Student: Which surface of the target does this antibody Fv cover?

Tutor: A mostly helical face, with adjoining strands and a short loop, on a DUF503 domain-containing protein from an Acidimicrobiia bacterium. Every structure and binding outcome here is computed, and none is measured.

Student: The target sequence is: MHVLAVVYDLHIPGCQSLKERRSVLRPVLSGVARRFSVSVAETGHNDLWQRAEVGVAVVSGQTSQCRTLADELDRYMWSIPEIEVVGSTAHWLNTDE

The starting design is: VH: QVQLVQSGAEVKKPGSSVKVSCKASGGSIRNYYISWVRQAPGQGLEWMGWIALYFDSTNYAQKFQGRVIITADESSNTAYMELNSLKSEDTAVYYCAKSPVVSRENPPSENSSAFDIWGQGTMVTVSS VL: DIVLTQTPLSLPVSLGDQASISCRSSQSLLPISGNNNLHWYLQKPGQSPKLLIYKGSNRFSGVPDRFSGSGSGTDFTLKISRVEAEDLGVYFCSQLSRSLTITFGAGTKLELK

Predicted structure:
Amino acid sequence: MHVLAVVYDLHIPGCQSLKERRSVLRPVLSGVARRFSVSVAETGHNDLWQRAEVGVAVVSGQTSQCRTLADELDRYMWSIPEIEVVGSTAHWLNTDE
Amino acid sequence: QVQLVQSGAEVKKPGSSVKVSCKASGGSIRNYYISWVRQAPGQGLEWMGWIALYFDSTNYAQKFQGRVIITADESSNTAYMELNSLKSEDTAVYYCAKSPVVSRENPPSENSSAFDIWGQGTMVTVSS
Amino acid sequence: DIVLTQTPLSLPVSLGDQASISCRSSQSLLPISGNNNLHWYLQKPGQSPKLLIYKGSNRFSGVPDRFSGSGSGTDFTLKISRVEAEDLGVYFCSQLSRSLTITFGAGTKLELK
Repeated sequence: MHVLAVVYDLHIPGCQSLKERRSVLRPVLSGVARRFSVSVAETGHNDLWQRAEVGVAVVSGQTSQCRTLADELDRYMWSIPEIEVVGSTAHWLNTDE
Repeated sequence: QVQLVQSGAEVKKPGSSVKVSCKASGGSIRNYYISWVRQAPGQGLEWMGWIALYFDSTNYAQKFQGRVIITADESSNTAYMELNSLKSEDTAVYYCAKSPVVSRENPPSENSSAFDIWGQGTMVTVSS
Repeated sequence: DIVLTQTPLSLPVSLGDQASISCRSSQSLLPISGNNNLHWYLQKPGQSPKLLIYKGSNRFSGVPDRFSGSGSGTDFTLKISRVEAEDLGVYFCSQLSRSLTITFGAGTKLELK
């Protein structure tokens, strides 16, 4: 079993409140969950108006499927006009069971 | 088997527009990135842009931004590329090409960013 | 924009020769996934391009095993172990950038001496 975790560091240009921040991020999270077979959640920067950390986890029996889905996810994230992807990192987790 | 069939050759005057069609068969264009790539006589390949209906998204090469419009009609399974303000330098063969969409509804494809099927090409000649 | 530089631009060969074509990227093509988004196409005279190699080293369906791709990051190579007449034409590399743009190399013409 292979798990690929991708962590996105996001900037929300022009955001002026935590309420406005939530209204931008909620559609982003639901958009990812609706379009991809992944687990997605906000994982950091929760107290900043214009920053967010979003974590995504992909599980597969094949590393190639994890990589292909991560490539498509990356293209999707970069296409969202309300956010700017500042950085992203990937982490592999493998289990023997 | 997926095929892409393009509209026929066109002769256009400078300043006019052209709209080339690309009809898919053997699969739904909703499941594809449809890209447009052109090739001037004796020259290399130049990517113009893509449309992905699944993501409700388009993207254009900077050189063509503002002159090219890429659309698609899912009901006719056809993509279109319209190039405006034509110049003699736009004389080329215009290809459509597809790559697979990866999504919840489509299993990951190993060649997802590659153009695995190409149309036959459409010659557009711009002359006075 | 990412620039792909192909060398040589023209490669004269005899049938049965080994051939090697280089594609160099101005920036690393390794995305966060570790896949190289570098692909190779062959355009035979009068035809549309056809996919040969995807993601650096994977042969597309129906491509003979005399074609091989290698490389990572910025430097990529396409090799043909024994050139046949059907292999003549123009070879293009292509890439997909993180800004969702696609670029092609200028092409390498494989032709008889």

How do we tell the residues apart?

Tutor: Binder residues carry HC or LC, for heavy or light chain, and unlabelled residues are the target's. Numbering is sequential along each chain, with no antibody scheme.

Student: Take HC S103K/R104K, in CDR-H3. The serine grazes R35, while the arginine hydrogen-bonds to the target backbone from A33 to F36. What happens?

Tutor: Predicted binding is reduced, and no reliable pose emerges. Lysine keeps the charge but may not reproduce arginine's spread of hydrogen bonds, though either mutation could be responsible. The starting design remains the incumbent.

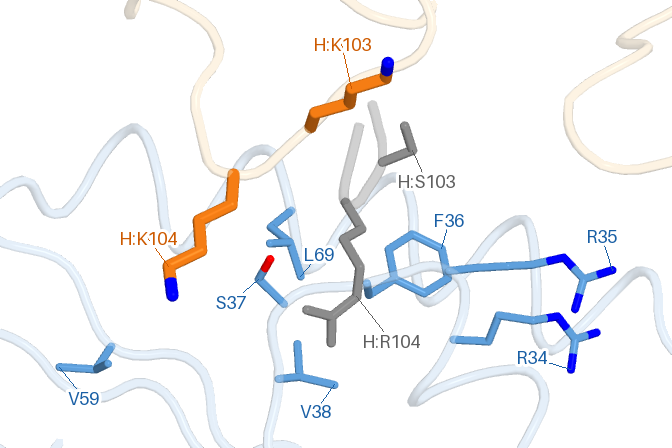
HC S103K/R104K overlaid on the earlier pose near R34, R35 and F36, with old side chains gray, new ones orange and target residues blue. These views use one predicted model apiece and draw its polar contacts as dashes; the text follows the consensus of the predictions, so the two can differ.

Student: What about HC V102L/S103A/LC I32V? The valine rests against E72, the serine grazes R35, and the isoleucine sits on the strand residues V6 and S88.

Tutor: This variant is predicted to bind more weakly. Its placement is uncertain, so contacts cannot tell us which of these modest changes matters.

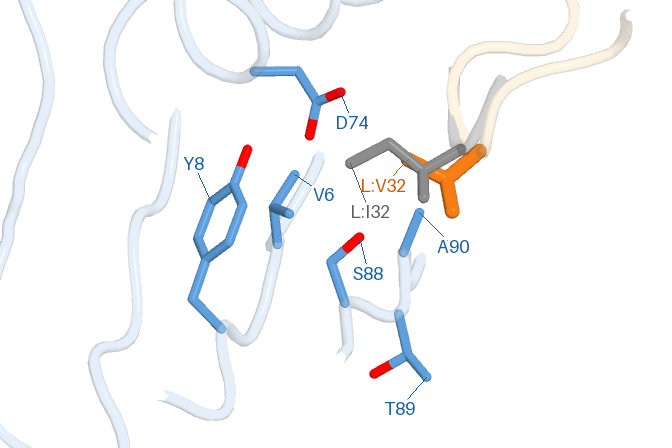
LC I32V beside V6, D74 and S88.

Student: In HC E110D/LC K55H, the glutamate has no stable contact, while the lysine hydrogen-bonds to T68 and forms a salt bridge with D71. How does it fare?

Tutor: It is predicted to bind much more tightly and becomes the incumbent. HC D110 hydrogen-bonds to S64, while LC H55 only brushes T68 and D71. HC S109 gains a backbone hydrogen bond to T68 and HC S112 bonds to D71, although a few contacts elsewhere go. The shorter side chains may let CDR-H3 settle against the helix, but their contributions cannot be separated.

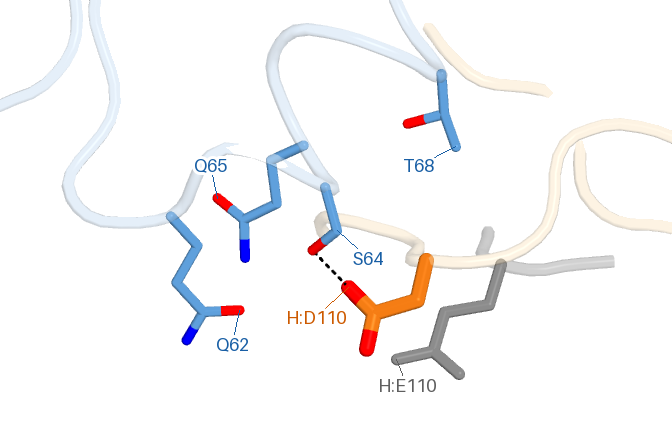
HC E110D with S64, Q65 and T68.

Student: HC D110G/S112R replaces that aspartate on S64 and the serine touching T68, D71 and R75. What is the result?

Tutor: It is computed to be strongly unfavorable, with no dependable pose. Glycine cannot make the side-chain bond to S64, and arginine may be too large for the serine's place.

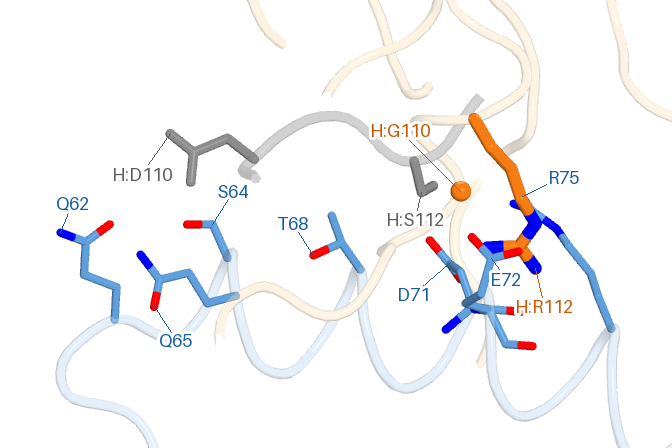
HC D110G/S112R overlaid on the earlier pose near S64, T68, D71 and R75.

Student: And HC S112G/LC I32G, changing the same serine and the isoleucine lying against S88?

Tutor: Predicted binding is greatly reduced, and the complex is poorly defined. Two glycines remove side-chain contacts and may make both loops too flexible.

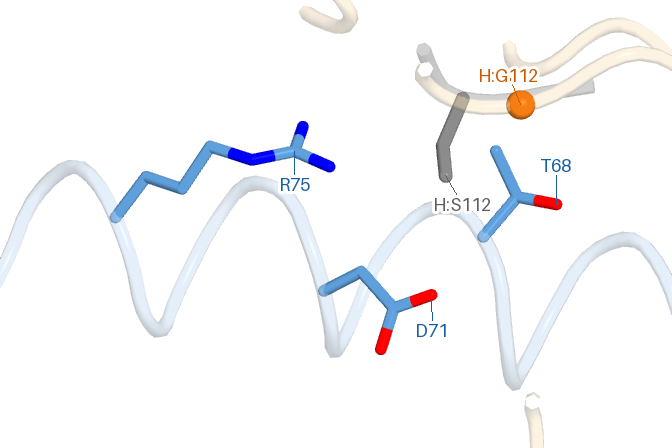
HC S112G near T68, D71 and R75.

Student: Consider HC S113A/LC S33T/N35F. HC S113 skims R75, while LC S33 and LC N35 both lie against R67 and hydrogen-bond to D71.

Tutor: This is expected to be a much weaker binder, and it cannot be placed reliably. Phenylalanine cannot donate asparagine's hydrogen bond to D71, which is one plausible cost among three changes.

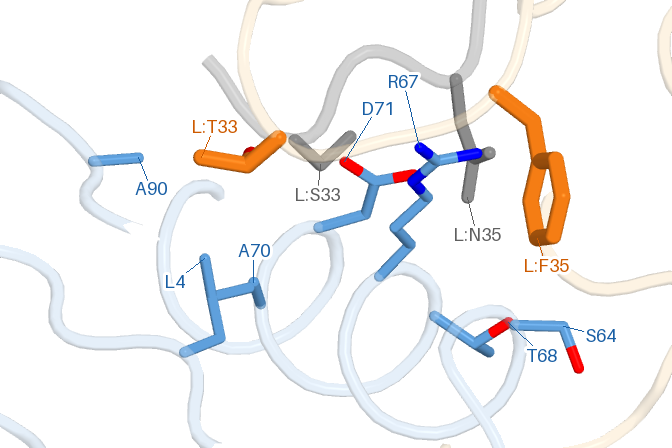
LC S33T/N35F beside R67 and D71.

Student: What of HC S112Y/LC G34Y/R98N? The serine touches T68, D71 and R75, and the glycine just reaches R67. The arginine forms a salt bridge with D74 and leans on W78.

Tutor: It is predicted to bind far more weakly, without a trustworthy pose. Two tyrosines may crowd the helix, and asparagine has no charge to offer D74.

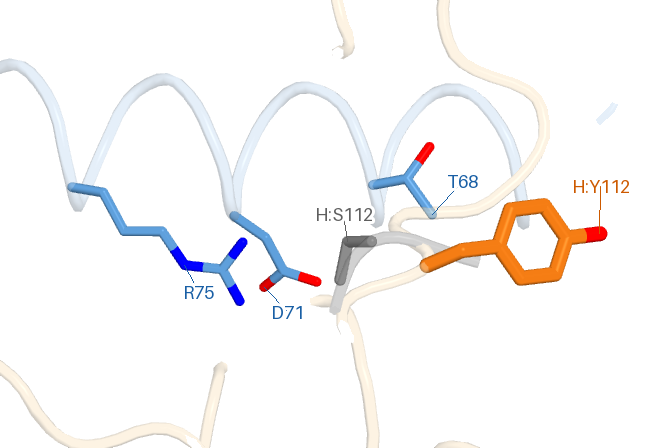
HC S112Y overlaid on the earlier pose near T68, D71 and R75.

Student: HC A52S/LC P31T changes an alanine with no lasting contact and a proline that hardly reaches D71. What follows?

Tutor: Predicted binding is improved, and both mutations join the incumbent. HC S52 still makes no stable contact, but LC T31 hydrogen-bonds to D71. LC S33 adds bonds to R67 and D71, and LC I32 meets D74, while HC S112 lets go of T68 and D71. Threonine's hydroxyl probably helps CDR-L1 gather around the D71 carboxylate, though it is not tested alone.

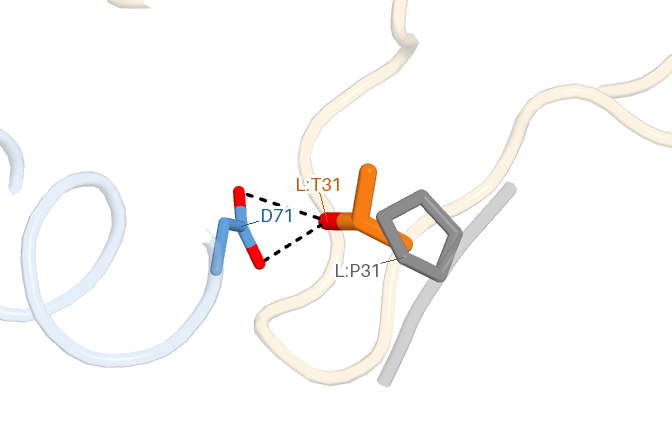
LC P31T next to D71.

Student: How about HC R104K/LC S33T/R98W? HC R104 bonds to the backbone of A33, R35 and F36, LC S33 bonds to R67 and D71, and LC R98 meets D74 and W78.

Tutor: The combination is computed to be unfavorable. Lysine keeps the bonds to A33 and R35 but loses the one to F36. Threonine retains a bond to D71 but none to R67, and tryptophan finds no stable partner. The thinner bonding and missing salt bridge probably add up.

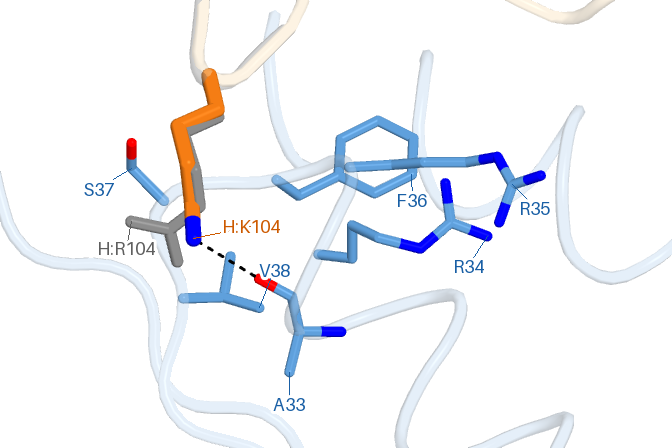
HC R104K beside the target stretch from A33 to V38.

Student: HC S103M/LC S33D changes the serine grazing R35 and the serine bonded to R67 and D71. What is predicted?

Tutor: Much weaker predicted binding, with no settled pose. Aspartate would put a negative charge beside D71, so repulsion is a reasonable guess, although methionine may contribute.

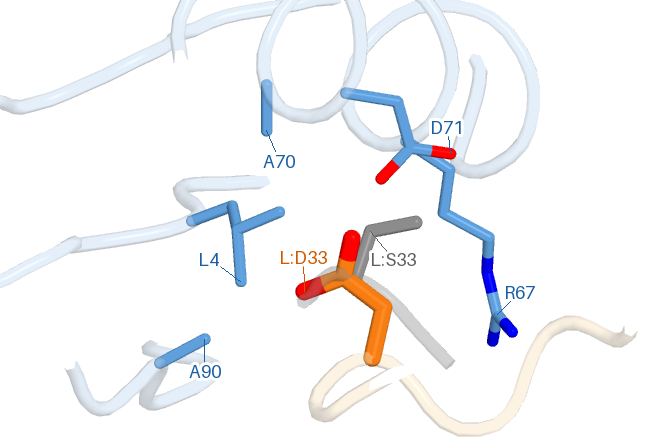
LC S33D overlaid on the earlier pose near R67 and D71.

Student: In HC Y33K/F55E, the tyrosine hydrogen-bonds to E72, and the phenylalanine nestles among R35, F36, E72 and Y76. How do these mutations do?

Tutor: The variant is expected to be a weaker binder. HC K33 forms a salt bridge with E72, but HC E55 brings a like charge close to that same residue, and HC Y54 loses hold of R35. Repulsion and lost aromatic packing seem to outweigh the new pairing.

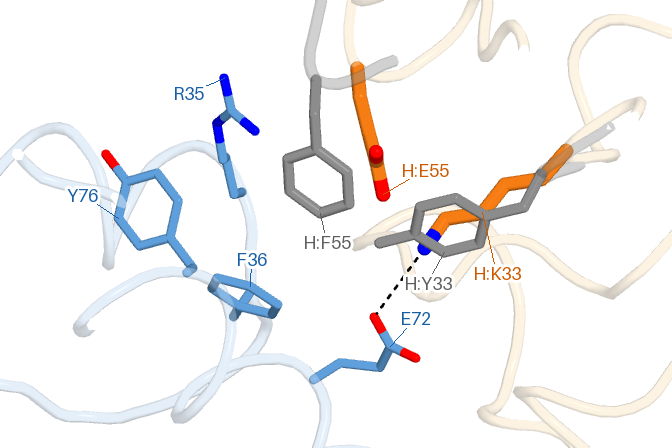
HC Y33K/F55E among R35, F36, E72 and Y76.

Student: And HC Y54F/P100K/V101I? The tyrosine lies against R35 and bonds to its backbone, while the other two only skim E72.

Tutor: It is predicted to bind more tightly, so all three are carried forward. HC F54 still lies on R35, without the hydrogen bond, and HC K100 and HC I101 remain marginal to E72. The contacts do not explain the gain.

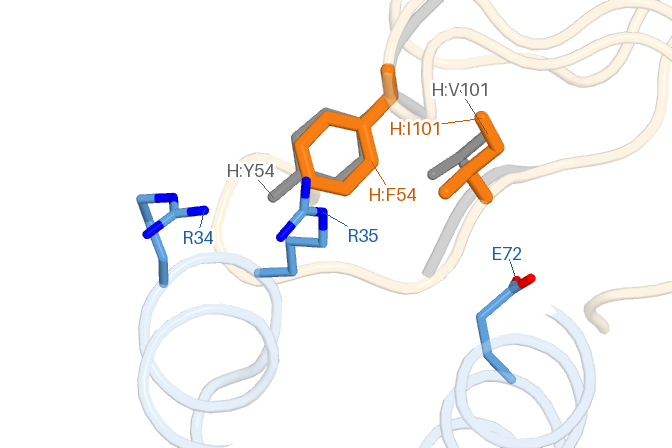
HC Y54F/V101I with R34, R35 and E72.

Student: HC F54Q/LC R98N replaces that ring on R35 and the arginine at D74 and W78. Where does that lead?

Tutor: Predicted binding is sharply reduced, and the docking is uncertain. Giving up both ring packing and a salt bridge is the likely cause.

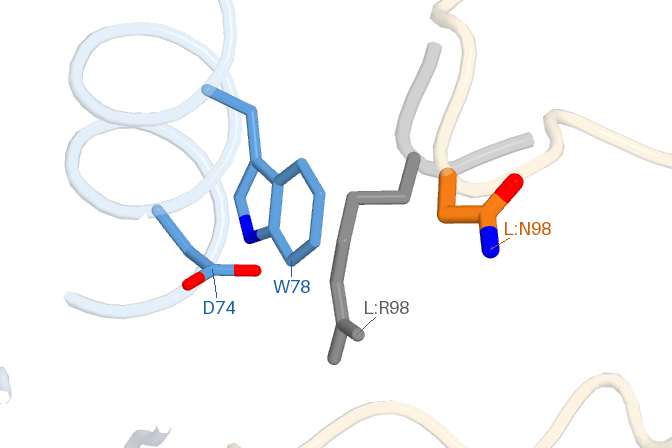
LC R98N overlaid on the earlier pose beside D74 and W78.

Student: What about HC Y33F/R104K/LC R98E? These residues bond, respectively, to E72, the backbone around R35, and D74.

Tutor: This is computed to be highly unfavorable, and no convincing pose appears. Phenylalanine lacks the hydroxyl for E72, lysine has fewer donor groups than arginine, and glutamate could repel D74. Any of these might contribute.

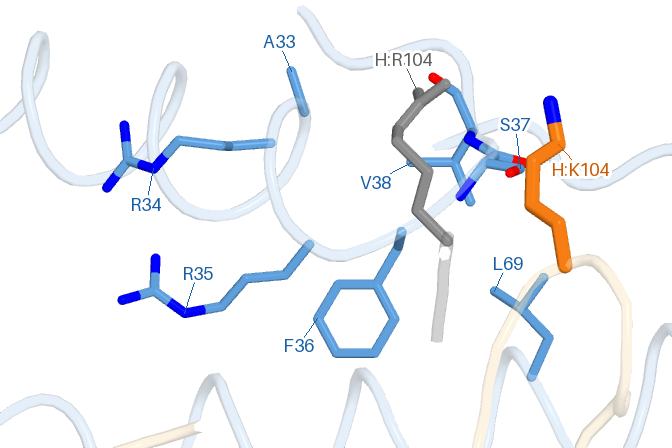
HC R104K overlaid on the earlier pose near A33, R35 and F36.

Student: HC Y33W/F55Y/R104W changes the tyrosine on E72, the phenylalanine against F36 and Y76, and the backbone-binding arginine. What happens?

Tutor: It is expected to be a far weaker binder, with its placement unresolved. The larger rings may not fit, and tryptophan is unlikely to replace arginine's hydrogen bonds.

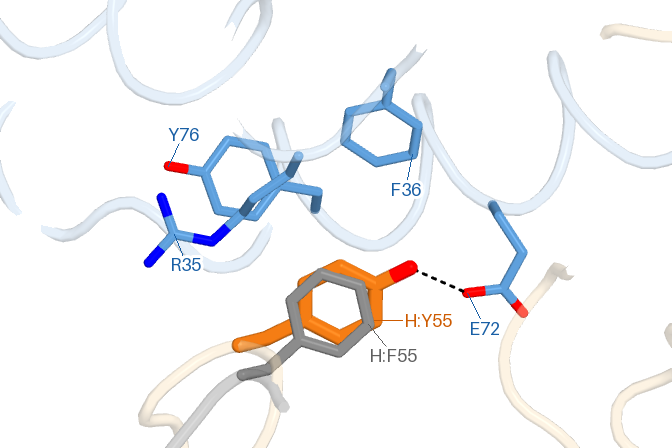
HC F55Y among R35, F36, E72 and Y76.

Student: In HC Y33S/V102N, both original residues hydrogen-bond to E72, the valine through its backbone. The valine also presses against T68, L69 and E72. What is the outcome?

Tutor: The variant is predicted to bind much more weakly. HC S33 has no stable contact, and HC N102 scarcely reaches E72. HC F55 leaves R35 and F36 and meets R75. Serine is probably too short and asparagine too polar to preserve this cluster, despite new hydrogen bonds elsewhere.

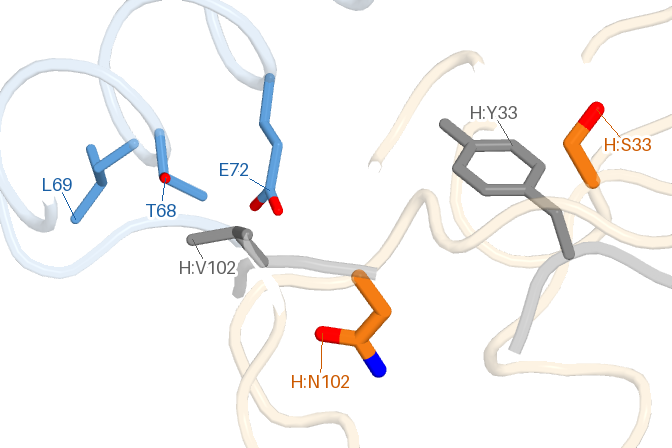
HC Y33S/V102N near T68, L69 and E72.

Student: And HC D110G/LC N35Y? In the incumbent, the aspartate only brushes S64 and T68, while the asparagine touches R67 and bonds to D71.

Tutor: Predicted binding is greatly reduced, and the pose shifts. Glycine has no lasting contact. Tyrosine stays against R67 without bonding to D71, and LC S33 loses its backbone bond to D71. A disrupted network there is a plausible cause, perhaps alongside a looser CDR-H3.

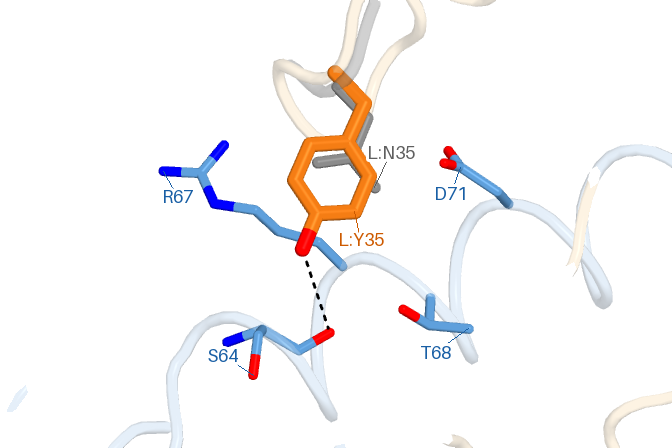
LC N35Y with S64, R67, T68 and D71.

Student: HC F54S/K100Y/LC N35H changes the ring on R35, the lysine skimming E72, and that same asparagine. How does it compare?

Tutor: It is computed to be strongly unfavorable. Histidine keeps the R67 contact and D71 bond, and tyrosine remains marginal to E72. However, HC S54 loses R35, HC F55 loses Y76, and HC V102 loses T68. That suggests the cost lies in heavy-chain packing.

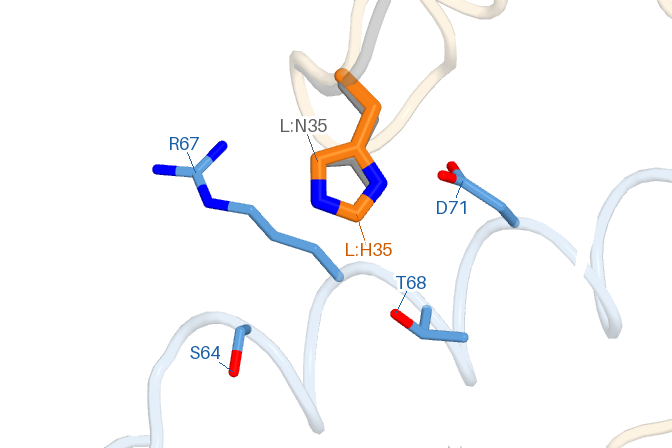
LC N35H with S64, R67, T68 and D71.

Student: Which design comes out best overall?

Tutor: The incumbent carrying HC A52S/Y54F/P100K/V101I/E110D and LC P31T/K55H. It is predicted to bind far more tightly than the start, with a confidently modelled interface.

Its sequence is: VH: QVQLVQSGAEVKKPGSSVKVSCKASGGSIRNYYISWVRQAPGQGLEWMGWISLFFDSTNYAQKFQGRVIITADESSNTAYMELNSLKSEDTAVYYCAKSKIVSRENPPSDNSSAFDIWGQGTMVTVSS VL: DIVLTQTPLSLPVSLGDQASISCRSSQSLLTISGNNNLHWYLQKPGQSPKLLIYHGSNRFSGVPDRFSGSGSGTDFTLKISRVEAEDLGVYFCSQLSRSLTITFGAGTKLELK

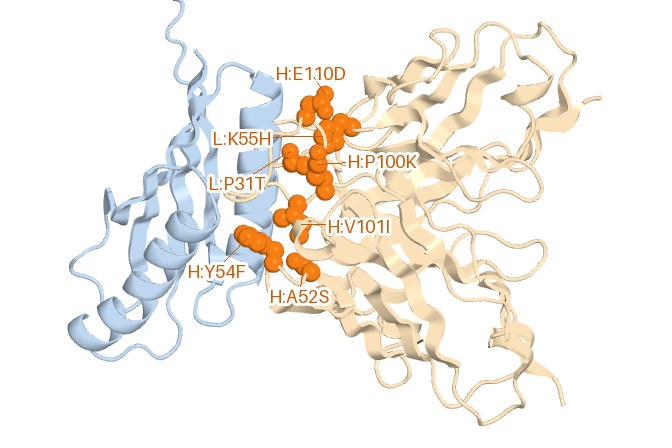
The whole final complex, with the target pale blue, the binder pale orange and side chains that differ from the start as orange spheres.

Student: So what does this target want from a binder?

Tutor: The predictions favor compact hydrogen-bond donors around D71, supplied by LC T31, LC S33 and LC N35, and a positive partner for D74 in LC R98. Around E72 they favor the hydroxyl and reach of HC Y33, with the small hydrophobic HC V102 against the helix. Aromatic rings at HC F54 and HC F55 cover R35, F36 and Y76, while HC R104 holds the target backbone near R35. Short polar residues at HC D110 and HC S112 suit the stretch of CDR-H3 running along the helix.

The predictions disfavor acids beside D71, E72 or D74, bulky replacements for small interface residues, glycine substitutions in the contacting loops, and replacing either of those arginines. Because every variant combines mutations, each single-position preference remains an inference.